# Fitting a nanobody to a plasmid stabilization protein

A phenylalanine sits in the last helix of a plasmid stabilization protein from Gammaproteobacteria, flanked by leucines. That helix and a nearby loop form the site for the nanobody followed here.

The target sequence: MSLSINILRGAEQDLNDLKKYLLREFSVGAWQNSYQLIKQGLAQISSFPESGSIPPELEHLGFSNYKQIIVGKNRIIYELNNAAIYVHIICDVRRDMPTLLNKRLFLS

The starting nanobody: DVQLQESGGGLVQAGGSLRLSCAASGSTSSIAVRGWWRQAPGKEREFVARITKLGSIYLADSVKGRFTISIDSAENTLALQMNRLKPEDTAVYYCFAYQGGTYWGQGTQVTVSS

Predicted structure:
């Protein structure tokens, strides 16, 4: 059974930023490969929403309904509730997570 | 630095209510998340509830509908209202605050007798 996936505004902007970066610094092929991996990750989340892991940065803060998967060099951080899946963040695995989490999860 | 002090614990009969408080002091303006964990004797710590600075609330399933979490910003105090208490709610309750790192209180004992 697949749940609907809702790409939140922040995650849509993350995708746009990734696209601009890869096209500028690498190639169309690099962007296409990353985007395909991200699409595959979103399909996995839709079909197996419990298969993600709790992001280490959130583990003790009571965000157990938030999960992540890794796709290539990026993380997808999503919220699972009974009705749907909400994608909050799509970011490089090396990103400064405290700053990003404040923007997207804690103070929004 | 943030210092946290819990209060309001005690002995109560099943079905009763308690209100825990956690006063925060020090440099508290950037606290992003506040909440409660508990630990019963011989058991692992268990998440209870948290609230973010902008009011997003999450409660553990075991306390949903019975416990309420809130912040009194004028007093810089986190509260946990515990209603319809059960013996299984008996534990030491710890508040926490997250501000780039996590700060913990020393705990307050809640004992629910049958």

The structures and binding effects here are model predictions, so experiments could show something different. Residues are numbered sequentially along each chain, without an antibody numbering scheme.

The phenylalanine is the target's Phe106, and the loop runs from His60 to Asn65. The nanobody meets this surface with its three binding loops (CDR1, CDR2 and CDR3) and part of its framework. Each design adds substitutions to the working design, the best one so far, and is compared with it.

## 1. Tyrosine 98 to lysine

With tyrosine 98 changed to lysine, the binder is predicted to hold the target far less tightly. In CDR3, Tyr98 lies against the target's Leu61 and Phe106, bridging loop and helix. The lysine version has no reliable bound structure, perhaps because a charged, flexible chain suits this greasy spot poorly.

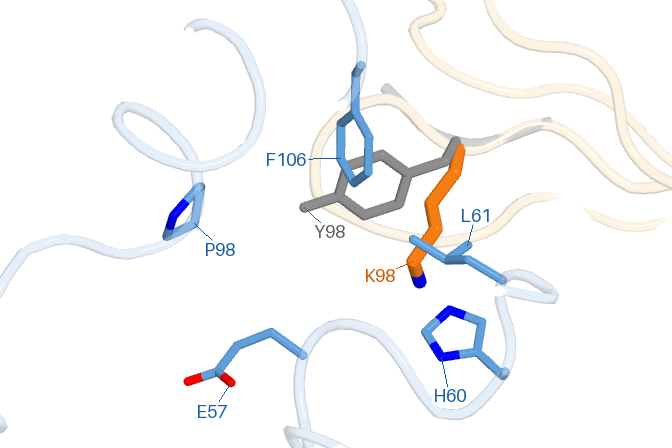
Tyrosine 98 (old side chain, gray) to lysine (new, orange), overlaid on the earlier pose, with target residues including Leu61 and Phe106 in blue. Each close-up shows one of several predicted models, with close polar atoms joined by dashes; the text counts only contacts that most of the models share.

## 2. Threonine 52 to leucine, serine 56 to arginine

Carrying threonine 52 to leucine and serine 56 to arginine, both in CDR2, the binder improves in predicted binding. Thr52 only grazes the target's Phe63 and Phe106, whereas Leu52 packs against both rings. Arg56 brushes the target's Tyr66 and Ser108, where serine has no lasting partner.

Better hydrophobic packing plausibly outweighs the contacts lost between binder Thr102 and target His60 and between binder Leu54 and target Ser108, though neither substitution is tested alone. Both enter the working design.

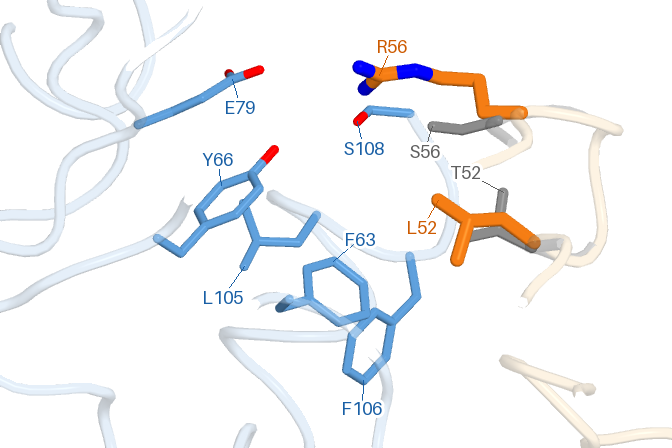
Threonine 52 to leucine and serine 56 to arginine, with target Phe63, Tyr66, Phe106 and Ser108.

## 3. Leucine 54 to valine

If leucine 54 became valine, modelled binding would stay about the same. Either CDR2 side chain rests on the target's Leu107, so leucine's extra carbon seems to add little. Leu54 stays.

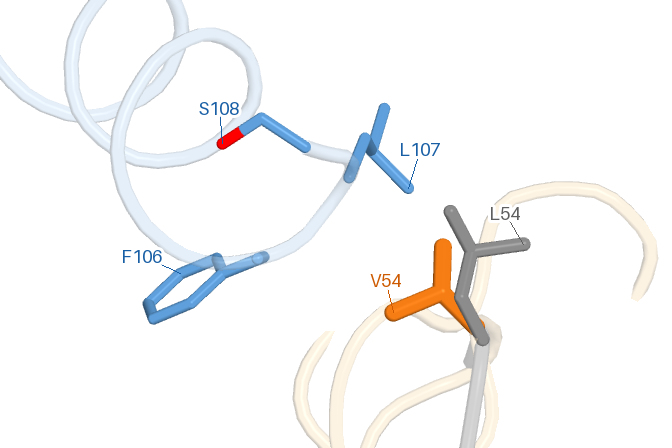
Leucine 54 to valine, with target Phe106, Leu107 and Ser108.

## 4. Phenylalanine 96 to leucine

Per the model, phenylalanine 96 to leucine probably lowers affinity. The CDR3 ring presses on the target's Leu61, while leucine only skims His60 and Leu61, apparently too small to fill the space. The working design keeps Phe96.

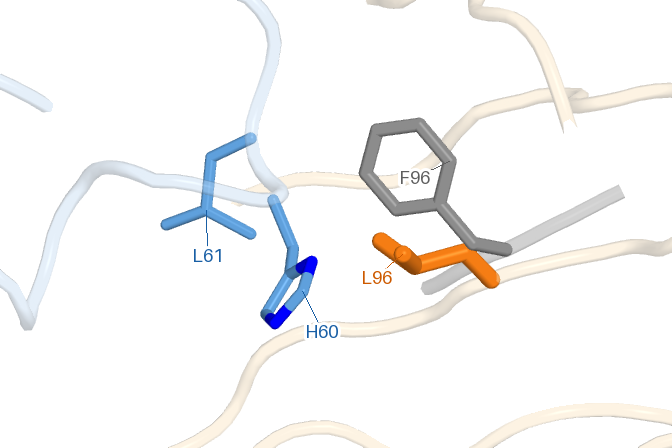
Phenylalanine 96 to leucine, with target His60 and Leu61.

## 5. Tyrosine 58 to lysine

With tyrosine 58 changed to lysine, the modelled binder appears to bind more tightly. In CDR2, Tyr58 covers the target's Gly62 and hydrogen-bonds to Ser64. Lysine hardly reaches Gly62, and the binder's Arg50 also loses its hold on that glycine. These losses do not explain the gain, but Lys58 is carried forward.

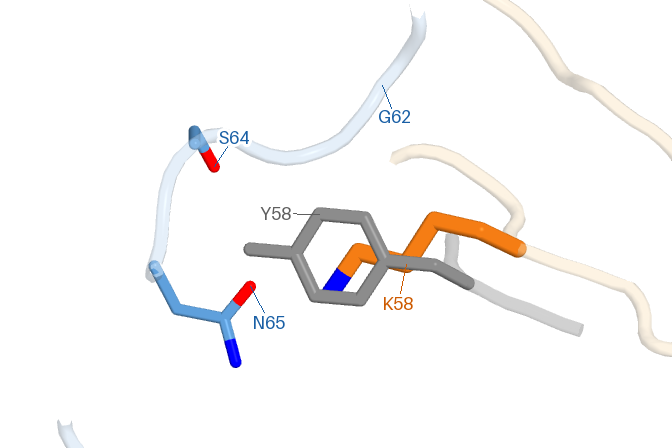
Tyrosine 58 to lysine, with target Gly62, Ser64 and Asn65.

## 6. Valine 33 to leucine, tyrosine 98 to leucine

Carrying valine 33 to leucine and tyrosine 98 to leucine, the binder is severely impaired in predicted binding. Val33 in CDR1 and Tyr98 both meet the target's Phe106, and the model cannot place the new version with confidence. Hydrophobic character alone seems insufficient at one or both positions, and neither leucine is kept.

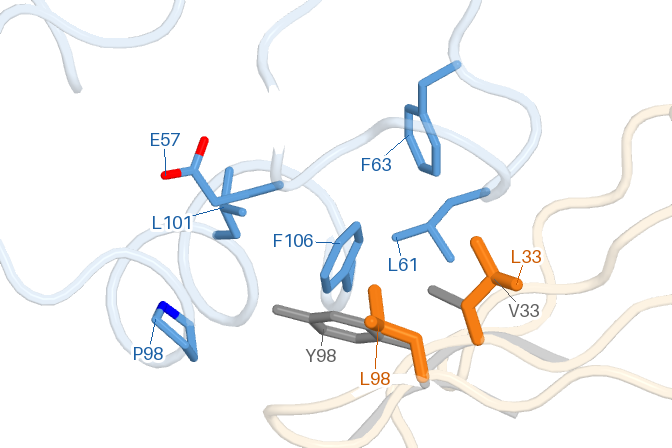
Valine 33 and tyrosine 98 to leucine, overlaid on the earlier pose, with target Leu61, Phe63 and Phe106.

## 7. Phenylalanine 96 to aspartate, tyrosine 98 to phenylalanine

If phenylalanine 96 became aspartate and tyrosine 98 became phenylalanine, binding would be expected to suffer badly. Both original rings lean on the target's Leu61, and no dependable complex emerges after the change. A charge beside that leucine is a plausible cause, but losing tyrosine's hydroxyl may also matter. The pair is dropped.

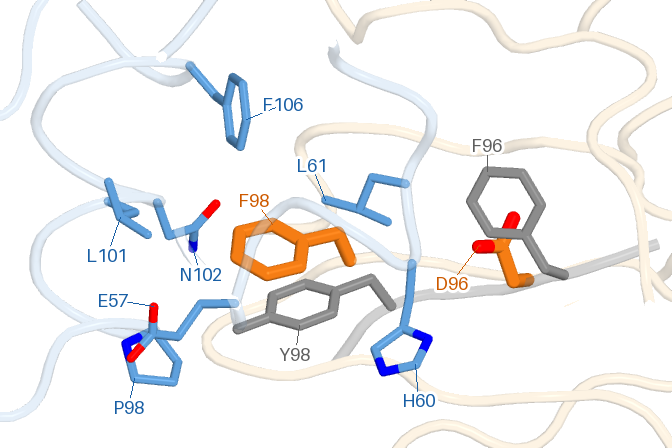
Phenylalanine 96 to aspartate and tyrosine 98 to phenylalanine, with target His60, Leu61 and Phe106.

## 8. Alanine 32 to leucine

According to the model, alanine 32 to leucine leaves affinity about level. In CDR1, Ala32 touches only the target's Phe106, and leucine extends to Asn102 and Leu107. However, the binder's Lys53 comes away from Leu107, which may cancel the benefit. The working design is unchanged.

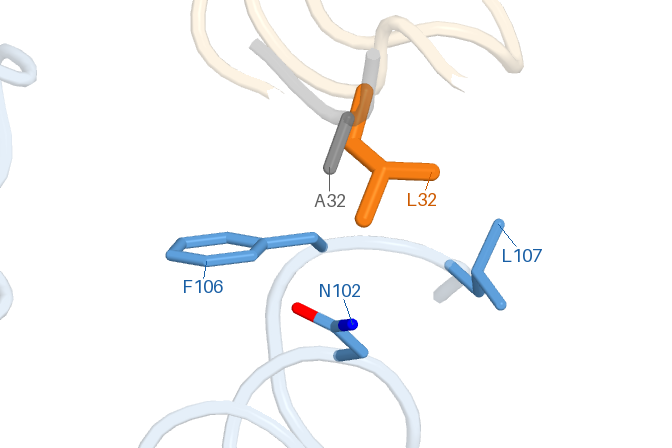
Alanine 32 to leucine, with target Asn102, Phe106 and Leu107.

## 9. Valine 33 to methionine, leucine 54 to valine

With valine 33 changed to methionine and leucine 54 to valine, the binder is predicted to bind less tightly. Met33 reaches beyond the target's Phe106 to Leu61 and Phe63, but binder Leu52 loses target Phe63 and binder Trp104 loses target His60. Val54 still meets the target's Leu107 and is neutral in design 3, so crowding by methionine is the likelier cause. Neither is kept.

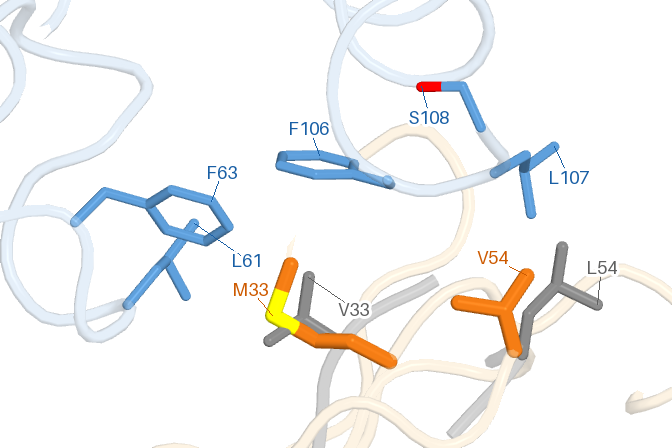
Valine 33 to methionine and leucine 54 to valine, with target Leu61, Phe63, Phe106 and Leu107.

## 10. Tyrosine 98 to arginine

Carrying tyrosine 98 to arginine, the binder falls far behind the working design in computed binding. No convincing arrangement replaces the ring's contacts with the target's Leu61 and Phe106. As with lysine, a positive charge seems ill suited to these nonpolar neighbours, and Tyr98 stays.

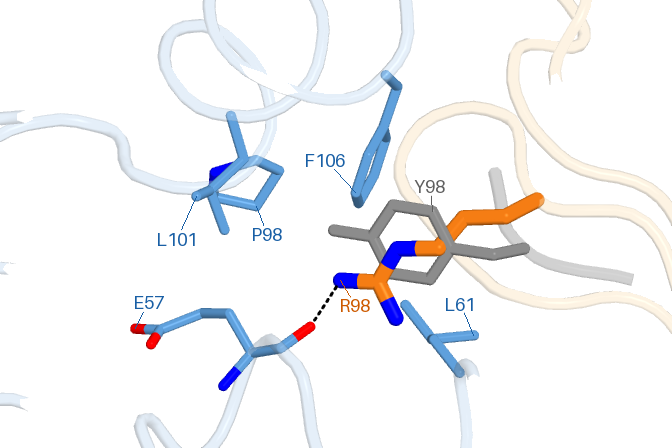
Tyrosine 98 to arginine, with target Glu57, Leu61 and Phe106.

## 11. Arginine 50 to valine

If arginine 50 became valine, predicted binding would be heavily compromised. In the working design, this CDR2 arginine lies against the target's Phe63. Valine may be too short to do the same, though its complex is too uncertain to tell. Arg50 remains.

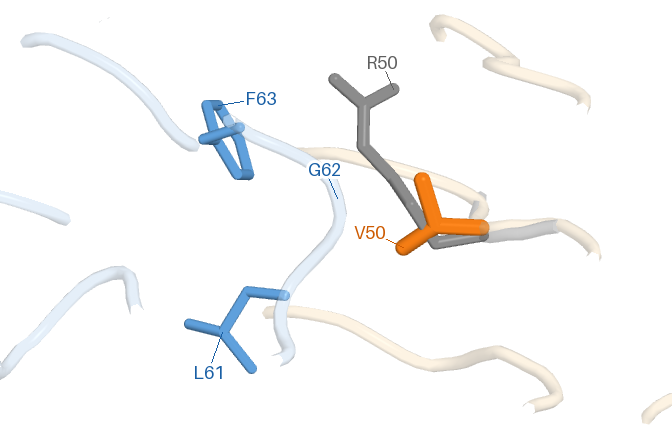
Arginine 50 to valine, overlaid on the earlier pose, with target Leu61, Gly62 and Phe63.

## 12. Glycine 100 to serine

Per the model, glycine 100 to serine probably makes little difference to affinity. Either residue makes only glancing contact with the target's Pro98, suggesting that this part of CDR3 is peripheral. Gly100 stays.

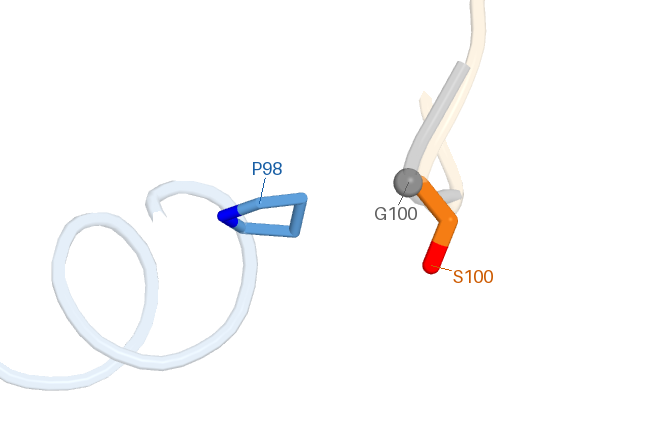
Glycine 100 to serine, with target Pro98.

## 13. Alanine 32 to tyrosine

With alanine 32 changed to tyrosine, the binder is predicted to grip more tightly. Tyrosine keeps alanine's contact with the target's Phe106 and adds Asn102 and Leu107. Leucine reaches the same residues in design 8 without a gain, so the difference may lie in the flat ring's fit, or in the binder's Lys53 staying on Leu107. Tyr32 joins the working design.

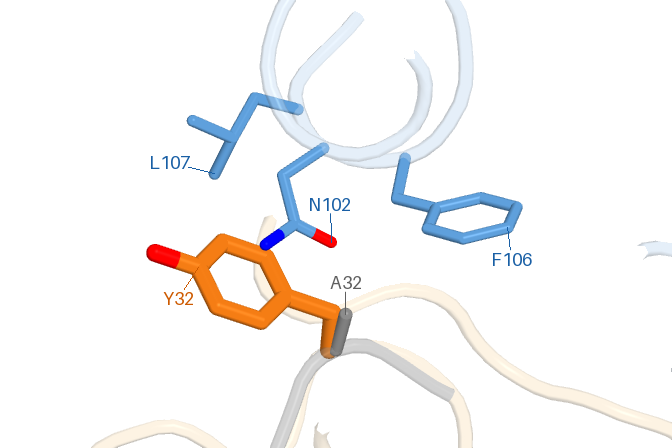
Alanine 32 to tyrosine, with target Asn102, Phe106 and Leu107.

## 14. Leucine 52 to proline, phenylalanine 96 to proline

Carrying leucine 52 to proline and phenylalanine 96 to proline, the binder is much weaker in the model. The original side chains cover the target's Phe63, Phe106 and Leu61, and the new version finds no trustworthy placement. Proline has little reach, restricts the backbone and lacks an amide hydrogen, so either substitution could disturb packing or folding. Both are discarded.

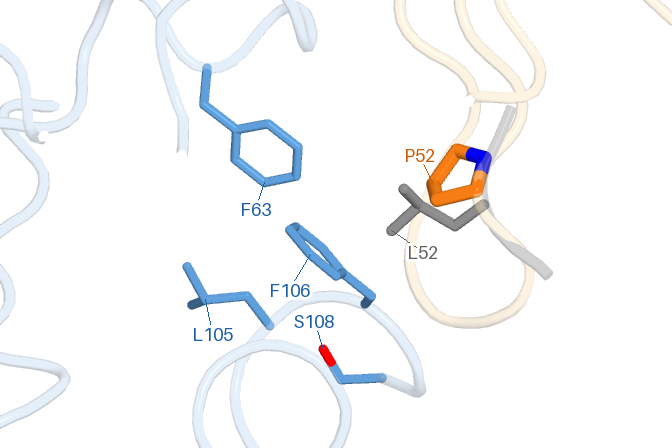
Leucine 52 to proline, overlaid on the earlier pose, with target Phe63 and Phe106.

## 15. Leucine 54 to glycine, glutamine 99 to alanine

If leucine 54 became glycine and glutamine 99 became alanine, binding would be expected to improve. Position 54 gives up its packing against the target's Leu107, and the two main chains meet. The binder's Lys53 and Gly54 form backbone hydrogen bonds with target Phe106, as does binder Gly55 with target Ser108. The binder's Arg50 also regains its bond to target Gly62.

Glycine's flexibility probably lets CDR2 settle against the target's tail. Position 99 in CDR3 has no persistent contact either way, although an indirect contribution is possible. Both substitutions are carried forward.

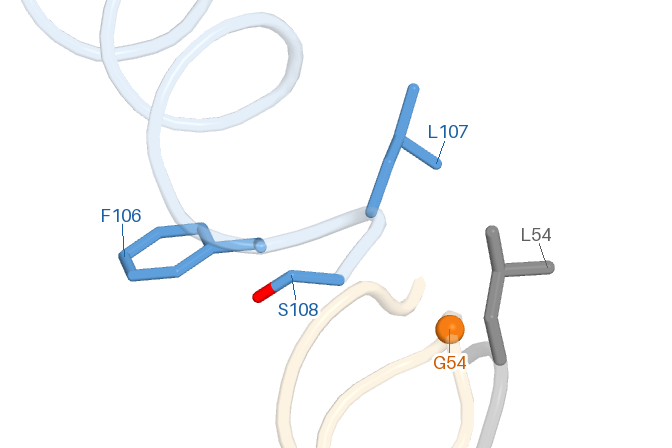
Leucine 54 to glycine, with target Phe106, Leu107 and Ser108.

## 16. Glycine 54 to histidine

The model suggests that glycine 54 to histidine lowers affinity. Histidine restores side-chain contact with the target's Leu107, but the backbone bonds from binder residues 53 to 55 disappear. Since Ala99 is still present, this supports the idea that glycine permits the close approach. Gly54 stays.

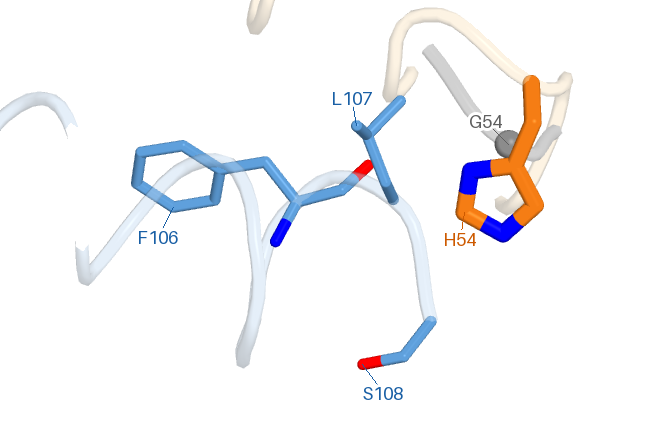
Glycine 54 to histidine, with target Phe106, Leu107 and Ser108.

## 17. Tyrosine 32 to asparagine, tyrosine 98 to asparagine

With tyrosine 32 and tyrosine 98 both changed to asparagine, the modelled binder appears to bind far less tightly. Asn32 gains a hydrogen bond to the target's Asn102 but misses Leu107, while Asn98 keeps the target's Leu61 but misses Phe106. CDR2 also loses its backbone bonds to target Ser108. Small polar groups seem a poor exchange for this pair of rings, and both tyrosines are retained.

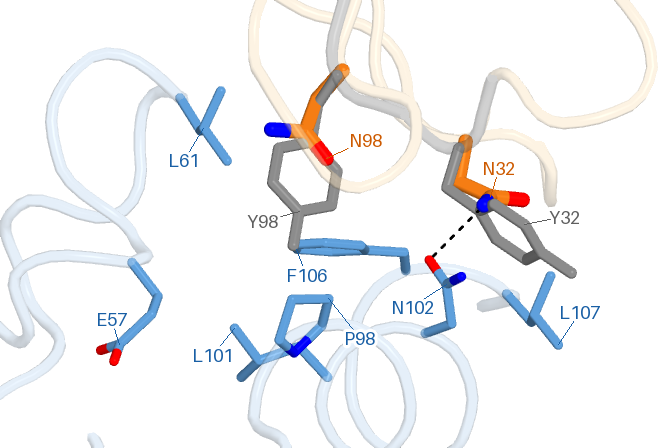
Tyrosine 32 and tyrosine 98 to asparagine, with target Leu61, Asn102, Phe106 and Leu107.

## 18. Tyrosine 32 to glutamate

Carrying tyrosine 32 to glutamate, the binder is greatly impaired in predicted binding. Glutamate still meets the target's Asn102 and Phe106 but loses Leu107, and much of CDR2's backbone pairing with the tail comes undone. A charge on this mostly hydrophobic helix face may unsettle the neighbouring binder loop as well. Tyr32 stays.

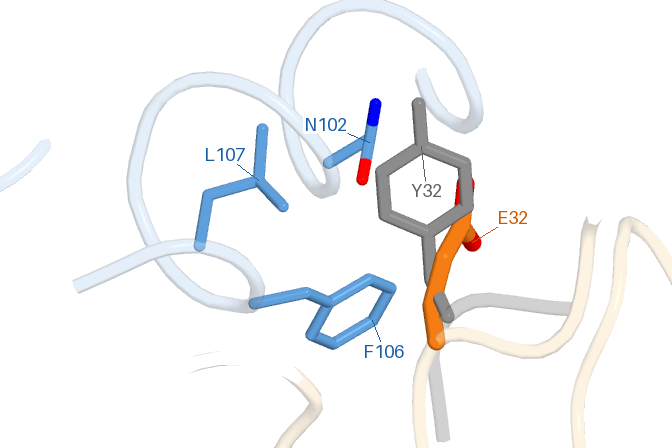
Tyrosine 32 to glutamate, with target Asn102, Phe106 and Leu107.

## 19. Arginine 50 to tryptophan

If arginine 50 became tryptophan, computed binding would drop sharply. Arg50 now hydrogen-bonds to the backbone of the target's Leu61 and Gly62 while resting on Phe63, and tryptophan yields no credible complex. Together with the valine result, this suggests a need for arginine's slender reach and polar tip. Arg50 is kept.

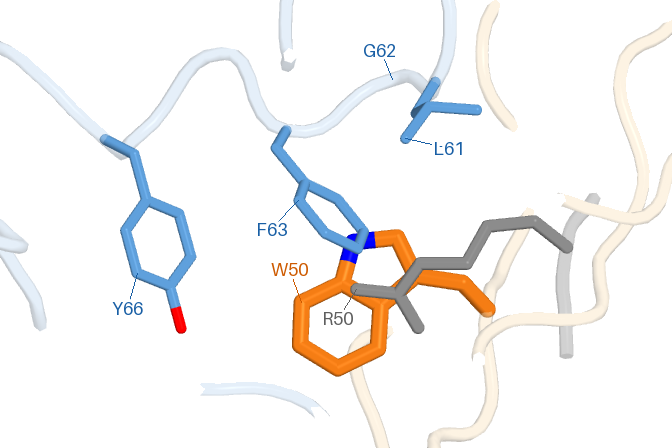
Arginine 50 to tryptophan, with target Leu61, Gly62, Phe63 and Tyr66.

## The final design

The best overall is design 15, predicted to bind far better than the starting nanobody, with a confidently modelled interface. Its accumulated substitutions give it Tyr32, Leu52, Gly54, Arg56, Lys58 and Ala99.

The final sequence: DVQLQESGGGLVQAGGSLRLSCAASGSTSSIYVRGWWRQAPGKEREFVARILKGGRIKLADSVKGRFTISIDSAENTLALQMNRLKPEDTAVYYCFAYAGGTYWGQGTQVTVSS

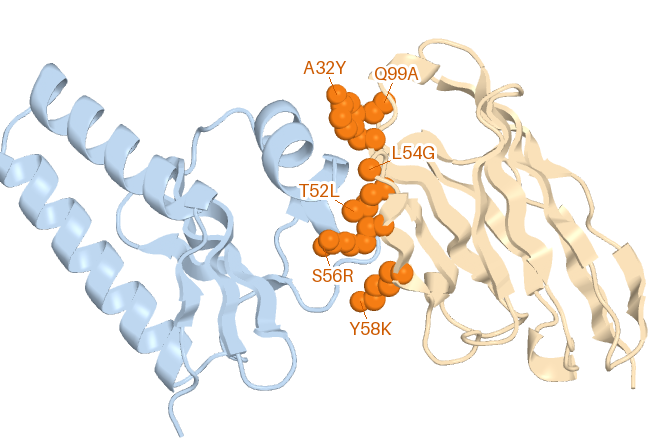
The whole final complex, with the target pale blue, the binder pale orange and side chains that differ from the start as orange spheres.

## What this target wants

The predictions favor a binder that surrounds the target's Phe106, Leu61 and Phe63 with well-fitted nonpolar surfaces. That means aromatic rings at binder positions 32, 96 and 98, a compact valine at 33 and probably a leucine at 52.

They also favor hydrogen bonds to the target's backbone. The binder's Arg50 and framework Trp37 supply these along the target loop, while glycine at 54 appears to let CDR2 pair with the target's tail. Lysine is preferred to tyrosine at binder position 58, for reasons the contacts do not reveal.

The predictions argue against positive charge at binder position 98, negative charge at 32, a smaller side chain at 96, and valine or tryptophan in place of Arg50. Extra bulk at 33 or 54 also looks unfavorable, as do prolines placed together at 52 and 96. A larger side chain seems to help most when it adds packing and leaves its neighbours' contacts intact.